# Reading substitutions at a nanobody interface

The starting design is a 119-residue nanobody set against a *Rhodococcus* LtfC/p132/Gp6 beta-sandwich domain-containing protein.

Target: MSTNQIGLTPTECKLVLATGGDFQWTFRYDGGNYPAGSSLYFIVGEDQWDFTISGDTATIKIESAVADLVPTQTRFRLIFKETTTPTTETVIAYGTVTRVGR

Starting nanobody: QVKLQESGGGLVQPGGSLRLSCASSVPSSIIVRWGWYRQAPGKQRELVAGISLSGSTNYADSVKGRFTISRDDAKNTVFLQMNSLTTEDTAVYYCNALVLRDYRLRDYWGQGTQVTVSS

Co-folded model of the target and the binder:
């Protein structure tokens, strides 16, 4: 197990985008399904990339035509939103894009 | 395995104060968000207060200005300071931790601690 974070910040990491490839990722929710009405999404620069949640699994696929447009060092956040009252939005990861490949 | 242990509940008169504590068996560095929830008899469990790893807080409208959530990362503990209590605050209070490990999210819940506000 490793973690990038210390103190009061969310987990700091890199969002790796391979030039020419689709971006695909999966986040699991253990112990049951994702809470009803919850959402998981990236903010990449000014754009929002949504996961599709089904049961205990959140998946995302961003086609290379879109992902290739994102420059290296673009800032991102990964946000988990819960439908509490008021809503709870948690930054669970953040950092910058690292582009690999040609 | 993650264990959460609440303490600090009890019986108090209206207008009084209590401080709840919840200690975690895992480091605060993997708890992306702590929550305090409560459930009154015959009611659904509701969020009372949350605090993220970054220190951002949110509160239910019914407790704003009276309750304060805080965290002590060195002790892997979250607190709920409850002031100006009323009978509507009577409930079982639950500690909740959202843990991120190995690209997996998981909620953990404590057993709950009873808070009773009665004159």
């Amino acid at each position: 197990m490793s973690t990038n974070q210390i103190g009061l910040t969310p987990t700091e990491c890199k969002l790796v985008l391979a030039t020419g490839g689709d971006f695909q990722w999966t986040f699991r929710y253990d112990g049951g399904n994702y809470p009803a009405g919850s959402s998981l999404y990236f903010i990449v620069g000014e754009d929002q990339w949504d996961f599709t949640i089904s049961g205990d699994t959140a998946t995302i696929k961003i086609e290379s035509a879109v992902a290739d447009l994102v420059p290296t060092q673009t800032r991102f956040r990964l946000i988990f939103k819960e439908t509490t009252t008021p809503t709870t939005e948690t930054v669970i990861a953040y950092g910058t894009v690292t582009r690999v490949g040609r | 395995q993650v264990k959460l242990q609440e303490s600090g509940g009890g019986l108090v008169q209206p207008g009084g104060s209590l401080r709840l504590s919840c200690a975690s068996s895992v480091p605060s560095s993997i708890i992306v968000r702590w929550g305090w929830y409560r459930q009154a008899p015959g009611k659904q469990r509701e969020l009372v207060a949350g605090i993220s790893l970054s220190g951002s807080t949110n509160y239910a409208d019914s407790v704003k200005g009276r309750f304060t959530i805080s965290r002590d990362d060195a002790k892997n503990t979250v607190f709920l300071q409850m002031n100006s209590l009323t009978t509507e605050d009577t409930a079982v209070y639950y500690c909740n931790a959202l843990v991120l490990r190995d690209y997996r999210l998981r909620d953990y819940w404590g057993q709950g601690t009873q808070v009773t506000v009665s004159s």

Numbering is sequential along each chain, not by an antibody scheme. The binder's CDR3 runs alongside target residues 25–30, sharing backbone hydrogen bonds with R28 and D30. CDR1, CDR2 and the framework meet the target's 82–92 stretch, and CDR2 also reaches T9 and P10.

All structures and outcomes here are computed predictions, untested by experiment. Each mutant is made from and compared with the current lead, the best design so far, initially the starting nanobody.

## Mutant 1

Problem: In CDR3, R104 forms a salt bridge with target D30, while L105 lies against target Y29, F80 and I92. What does R104K+L105R do?

Solution: It ranks far worse, with no reliable pose. Lysine keeps the charge at 104, so arginine among hydrophobic neighbors is the likelier culprit, though neither substitution is isolated.

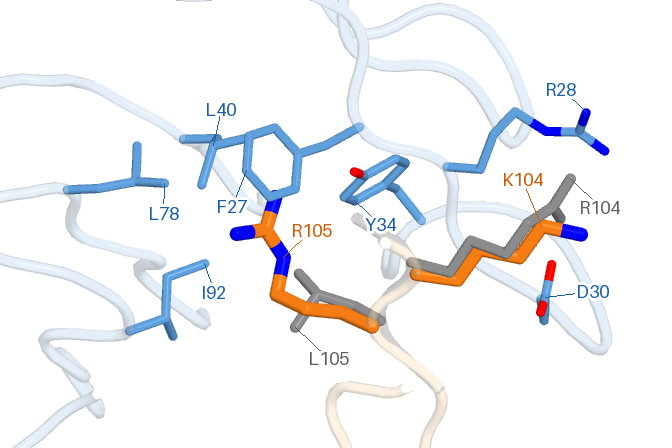
R104K+L105R overlaid on the earlier pose, with old side chains gray, new ones orange and target residues, including F27, D30 and I92, blue. Each close-up shows one of several predicted models, with close polar atoms joined by dashes; the text counts only contacts that most of the models share.

## Mutant 2

Problem: R33 in CDR1 forms a salt bridge with target E82. How does R33F fare?

Solution: The predicted loss is large, and the binder's placement becomes uncertain. Phenylalanine probably leaves the target's carboxylate without a partner.

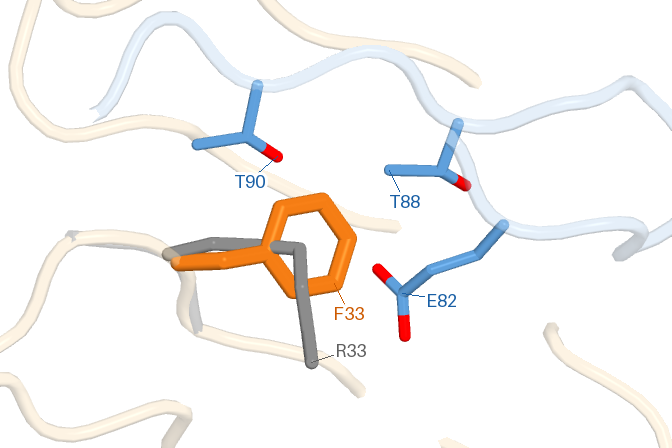
R33F overlaid on the earlier pose, near target E82, T88 and T90.

## Mutant 3

Problem: In CDR2, G55 has no consistent contact, and N58 hydrogen-bonds to target T88. What follows from G55A+N58L?

Solution: The mutant is predicted to bind more weakly. A55 stays clear, L58 rests against target P86 and T88, and binder Y37 loses target T84. Nonpolar contact may not repay the lost hydrogen bond, although G55A could contribute.

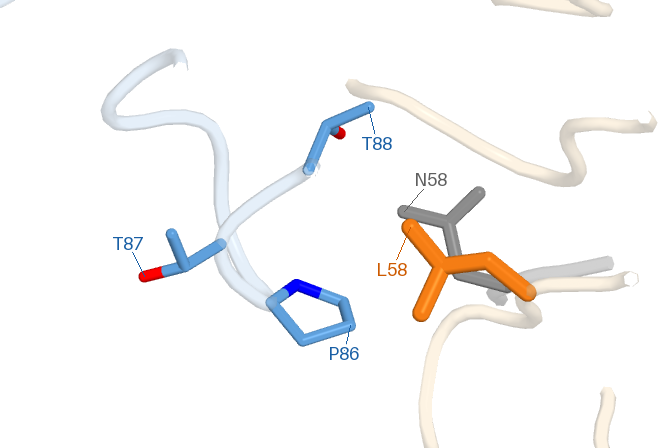
N58L beside target P86, T87 and T88.

## Mutant 4

Problem: S54 in CDR2 makes no lasting target contact. What is the effect of S54F?

Solution: It is predicted to be harmless. The ring reaches target V91, but this apparently peripheral contact brings no clear benefit, and the lead stays.

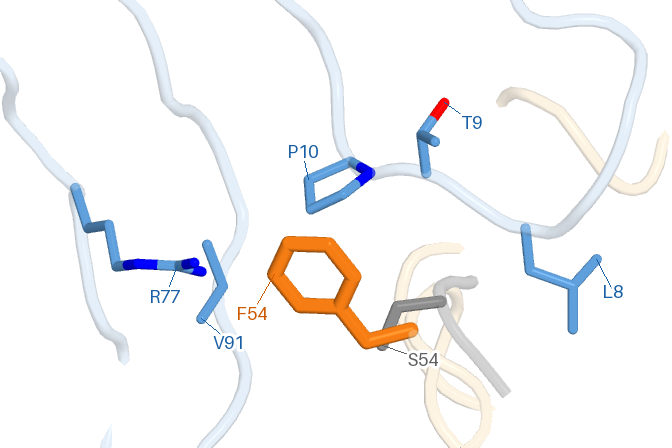
S54F near target P10, R77 and V91.

## Mutant 5

Problem: In CDR3, L98 touches target F80, and L105 touches target Y29, F80 and I92. How does L98N+L105M compare?

Solution: It ranks far worse and has no trustworthy pose. Polar asparagine and flexible methionine could each loosen the hydrophobic cluster around target F80.

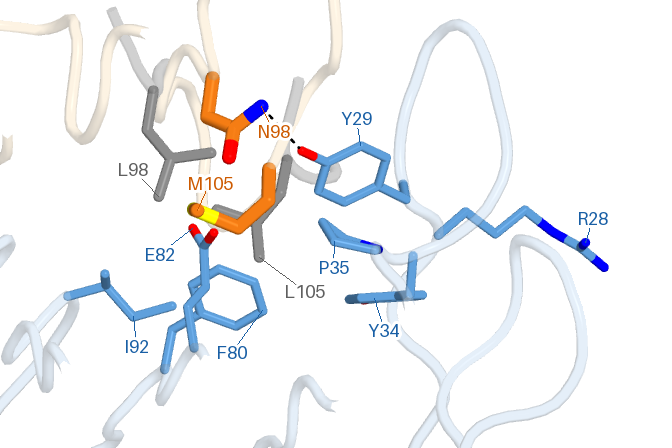
L98N+L105M with target Y29, F80 and I92.

## Mutant 6

Problem: V32 in CDR1 sits against target T90 and I92. What happens with V32I?

Solution: Binding is predicted to be much weaker. Isoleucine touches the same residues, so the contacts do not explain this. Room for an extra carbon may be lacking.

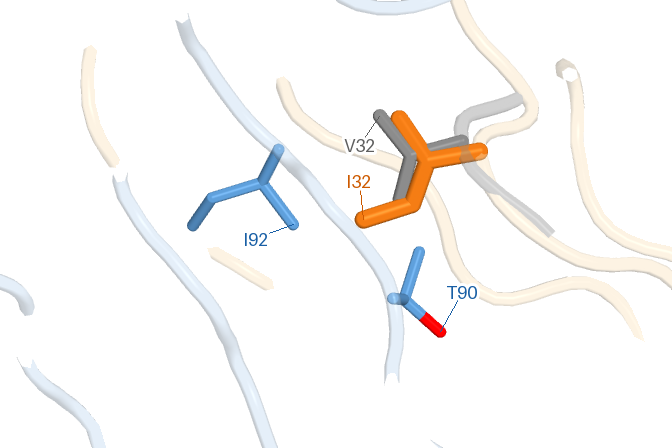
V32I beside target T90 and I92.

## Mutant 7

Problem: Y59 in CDR2 only grazes target P86. Where does Y59L rank?

Solution: It ranks about level with the current lead, which is kept. Leucine grazes the same proline, suggesting that the ring contributes little.

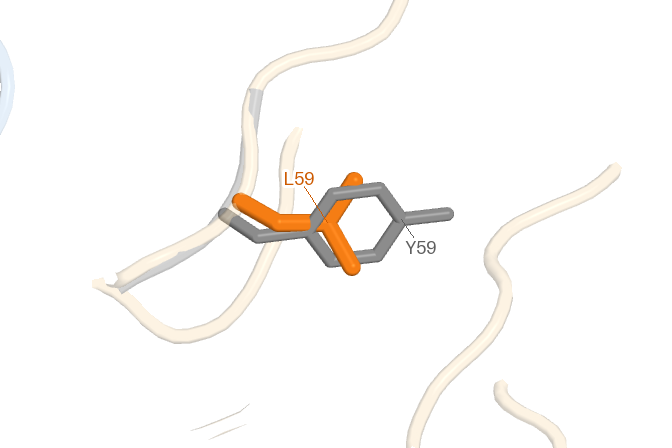
Y59L, with no target residue close enough to draw.

## Mutant 8

Problem: L53 in CDR2 rests on target T9 and P10. What does L53A do?

Solution: The prediction is essentially unchanged, and the lead stays. Alanine brushes target L8, T9 and P10, while binder R33 picks up target T90. The leucine's bulk seems dispensable.

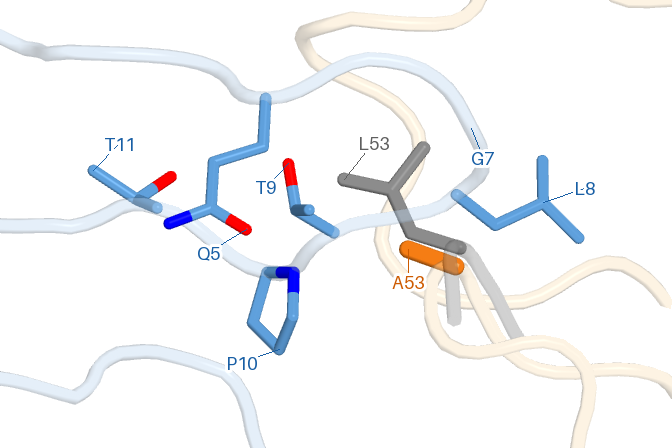
L53A near target L8, T9 and P10.

## Mutant 9

Problem: Neither S29 in CDR1 nor R101 in CDR3 consistently touches the target. How does S29D+R101G fare?

Solution: The pair is predicted to be harmless but is not carried forward. Binder D29 meets target T9, and G101 skims target I6 and G7. Both positions probably lie at the interface's margin.

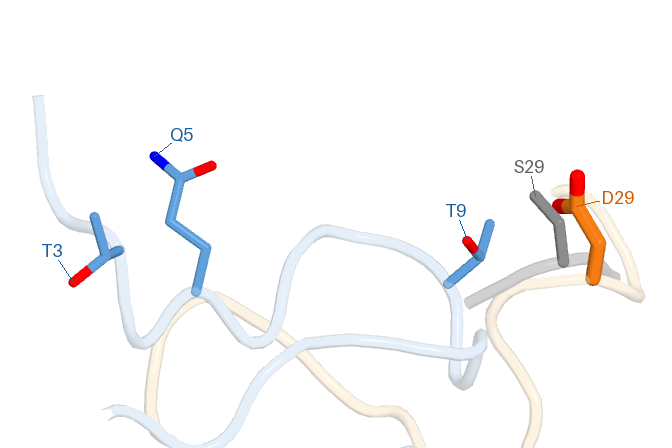
S29D near target T3, Q5 and T9.

## Mutant 10

Problem: Binder S29 lacks a regular contact, while R33 pairs with target E82. What comes of S29L+R33Q?

Solution: A large predicted loss results, with no dependable pose. Glutamine is polar but uncharged, so the missing salt bridge is a plausible cause, as with R33F. S29L cannot be ruled out.

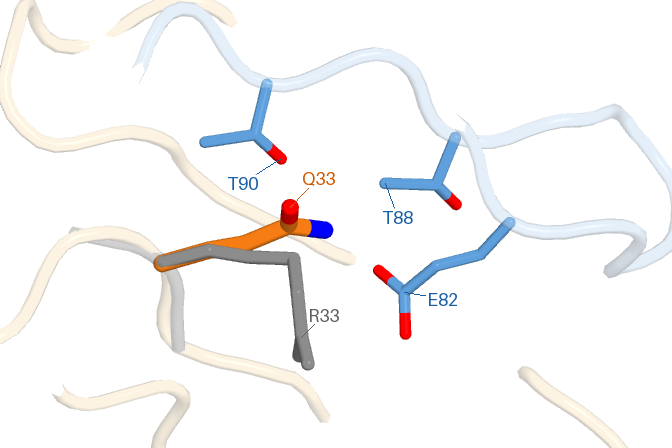
R33Q overlaid on the earlier pose, near target E82, T88 and T90.

## Mutant 11

Problem: Binder L53 touches target T9 and P10. Y103 in CDR3 lies on target W25 and F27, with a backbone hydrogen bond to target R28. What does L53R+Y103W do?

Solution: It is predicted to bind more tightly and becomes the current lead. R53 meets target T11. W103 gives up the backbone bond but extends to target I6, G7 and A93, while binder L100 gains target P10 and L105 gains target F27. Broader packing may explain the gain, which belongs to the pair.

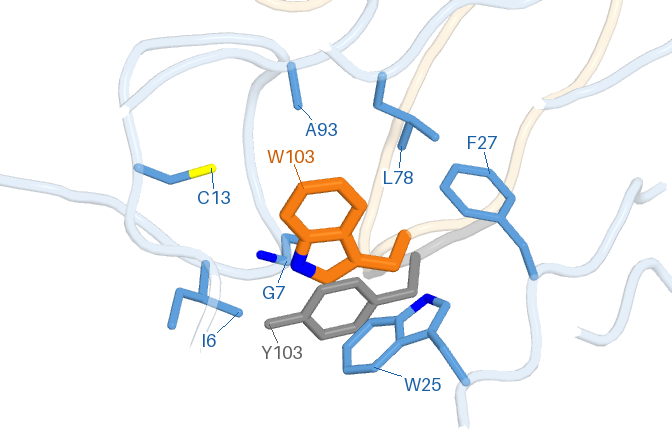
Y103W among target I6, G7, W25, F27 and A93.

## Mutant 12

Problem: Binder W103 covers target I6, G7, W25, F27 and A93. D107 in CDR3 hydrogen-bonds to target Y29, close to the like-charged target E82. How does W103R+D107E compare?

Solution: It ranks better and takes over as lead. The pose shifts, and binder V32 and L100 leave target P10. R103 lies on target W25 and F27 and restores the backbone bond to R28, while E107 keeps the aspartate's contacts. Better backbone pairing may outweigh lost packing, but either substitution could be responsible.

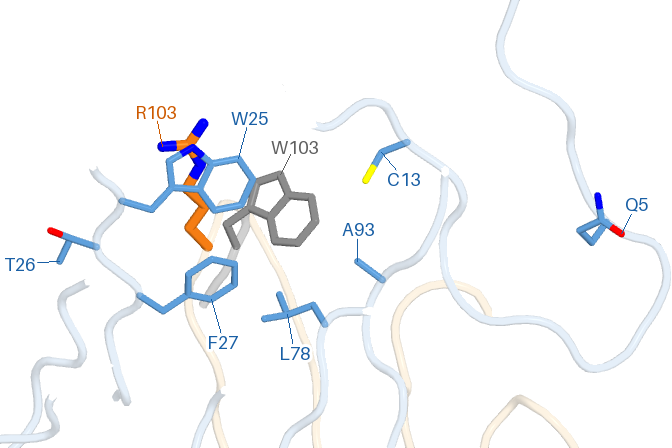
W103R beside target W25, T26 and F27.

## Mutant 13

Problem: Binder R103 bonds through its backbone to target R28. L105 does so to target R28 and D30, its side chain against Y29, F80 and I92. What follows from R103P+L105F?

Solution: The pair is predicted to be very harmful, leaving the pose unresolved. Proline has no backbone NH and may disrupt the strand pairing, though this mutant alone cannot separate the substitutions.

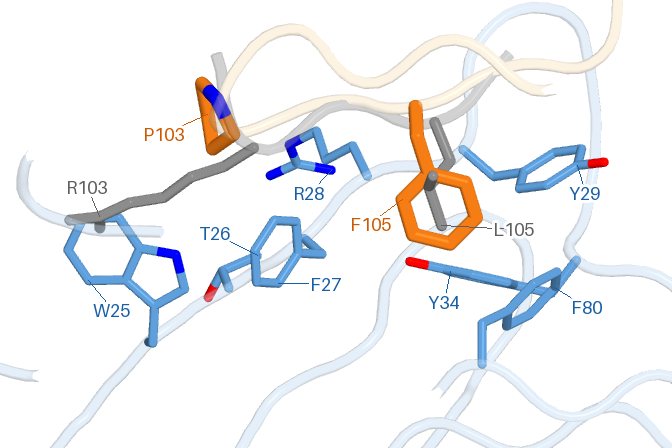
R103P+L105F with target W25, F27, R28, Y29 and F80.

## Mutant 14

Problem: Binder L105 sits against target Y29, F80 and I92. What does L105F do alone?

Solution: It gives a predicted gain and becomes the current lead. Phenylalanine keeps the leucine's contacts and backbone bonds and adds target F27, Y34 and L40, apparently filling an aromatic-rich pocket more fully. This points to proline as the trouble in mutant 13.

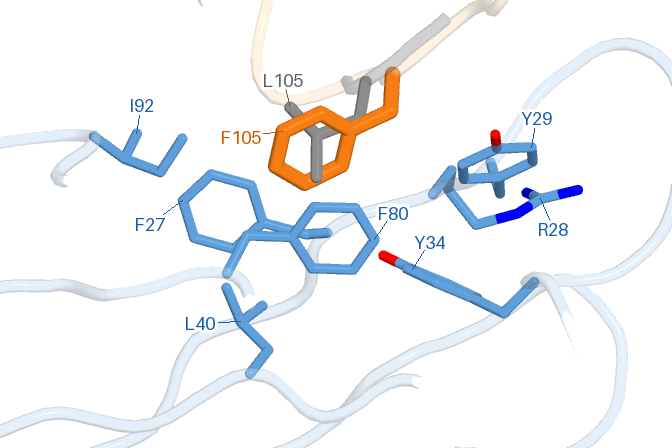
L105F among target F27, Y29, Y34, L40, F80 and I92.

## Mutant 15

Problem: Binder R103 lies across target W25 and F27 and bonds to the backbone of R28. How does R103F fare?

Solution: It ranks far worse. Phenylalanine keeps those contacts and adds target I6, but binder N58 loses a hydrogen bond to the target's T87 backbone, and R106 loses target G31. Earlier leads carried aromatics at 103, so the local contacts offer no clear explanation.

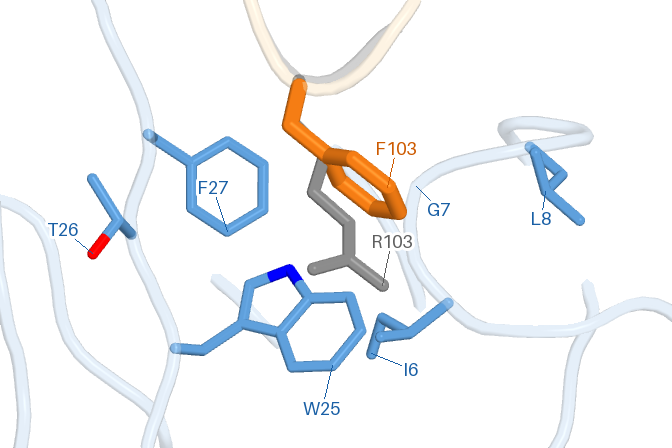
R103F near target I6, W25 and F27.

## Mutant 16

Problem: Binder V32 touches target T90 and I92, and N58 hydrogen-bonds to target T88 and the T87 backbone. What is the effect of V32L+N58D?

Solution: Much weaker binding is predicted. L32 retains only target I92, and D58 touches target P86 without the hydrogen bonds. Aspartate lacks asparagine's donor group, and leucine is larger than valine, so either may be to blame.

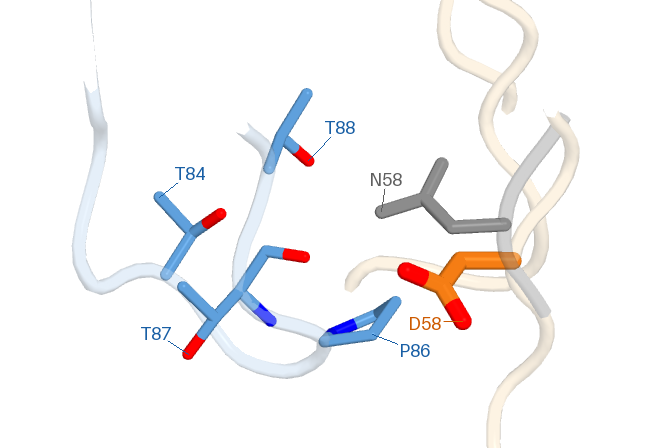
N58D near target P86, T87 and T88.

## Mutant 17

Problem: Binder R53 now only brushes target P10, T11 and I92, while L100 in CDR3 rests on target F27. What happens with R53P+L100I?

Solution: The predicted loss is large. P53 skims target L8 and T90, I100 keeps target F27, and binder N58 loses its bond to target T87. Proline may distort CDR2, or isoleucine's branching may strain CDR3.

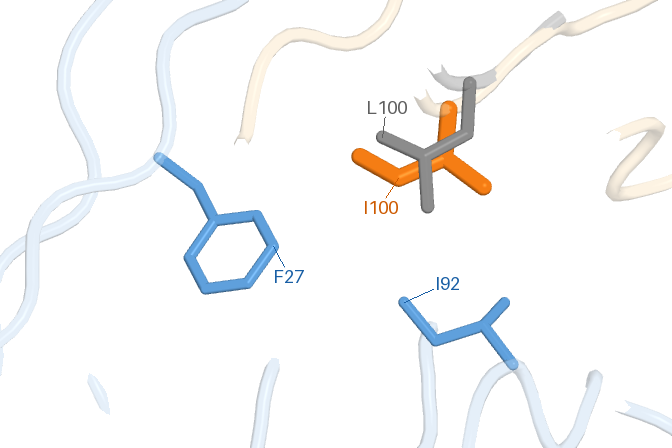
L100I beside target F27 and I92.

## What this target wants

The best design overall is mutant 14, which carries L53R+Y103R+L105F+D107E relative to the start. It ranks far better than the starting nanobody and has a confidently predicted interface.

Final nanobody: QVKLQESGGGLVQPGGSLRLSCASSVPSSIIVRWGWYRQAPGKQRELVAGISRSGSTNYADSVKGRFTISRDDAKNTVFLQMNSLTTEDTAVYYCNALVLRDRRFREYWGQGTQVTVSS

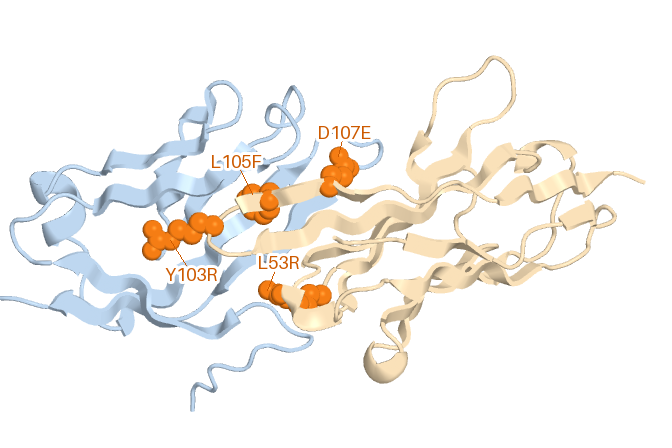
The final complex, with the target pale blue, the binder pale orange and side chains that differ from the start as orange spheres.

The predictions favor a CDR3 whose backbone pairs with target R28 and D30, with phenylalanine at 105 filling the pocket around target F27, Y29 and F80. Leucines at 98 and 100 flank it, and R104 bridges to target D30. Binder R103 and E107 are favored together, without separate evidence for a gain from each.

Outside CDR3, the predictions favor a positive charge at 33 facing target E82, compact valine at 32 against target T90 and I92, and hydrogen-bonding asparagine at 58 beside target T87 and T88. Binder positions 29, 53, 54, 59 and 101 tolerate at least some change.

They disfavor a larger residue at 32, a neutral one at 33, and proline or phenylalanine at 103. On the weaker evidence of paired substitutions, they also disfavor polar or charged residues at 98 and 105, replacing N58, and proline at 53 combined with isoleucine at 100.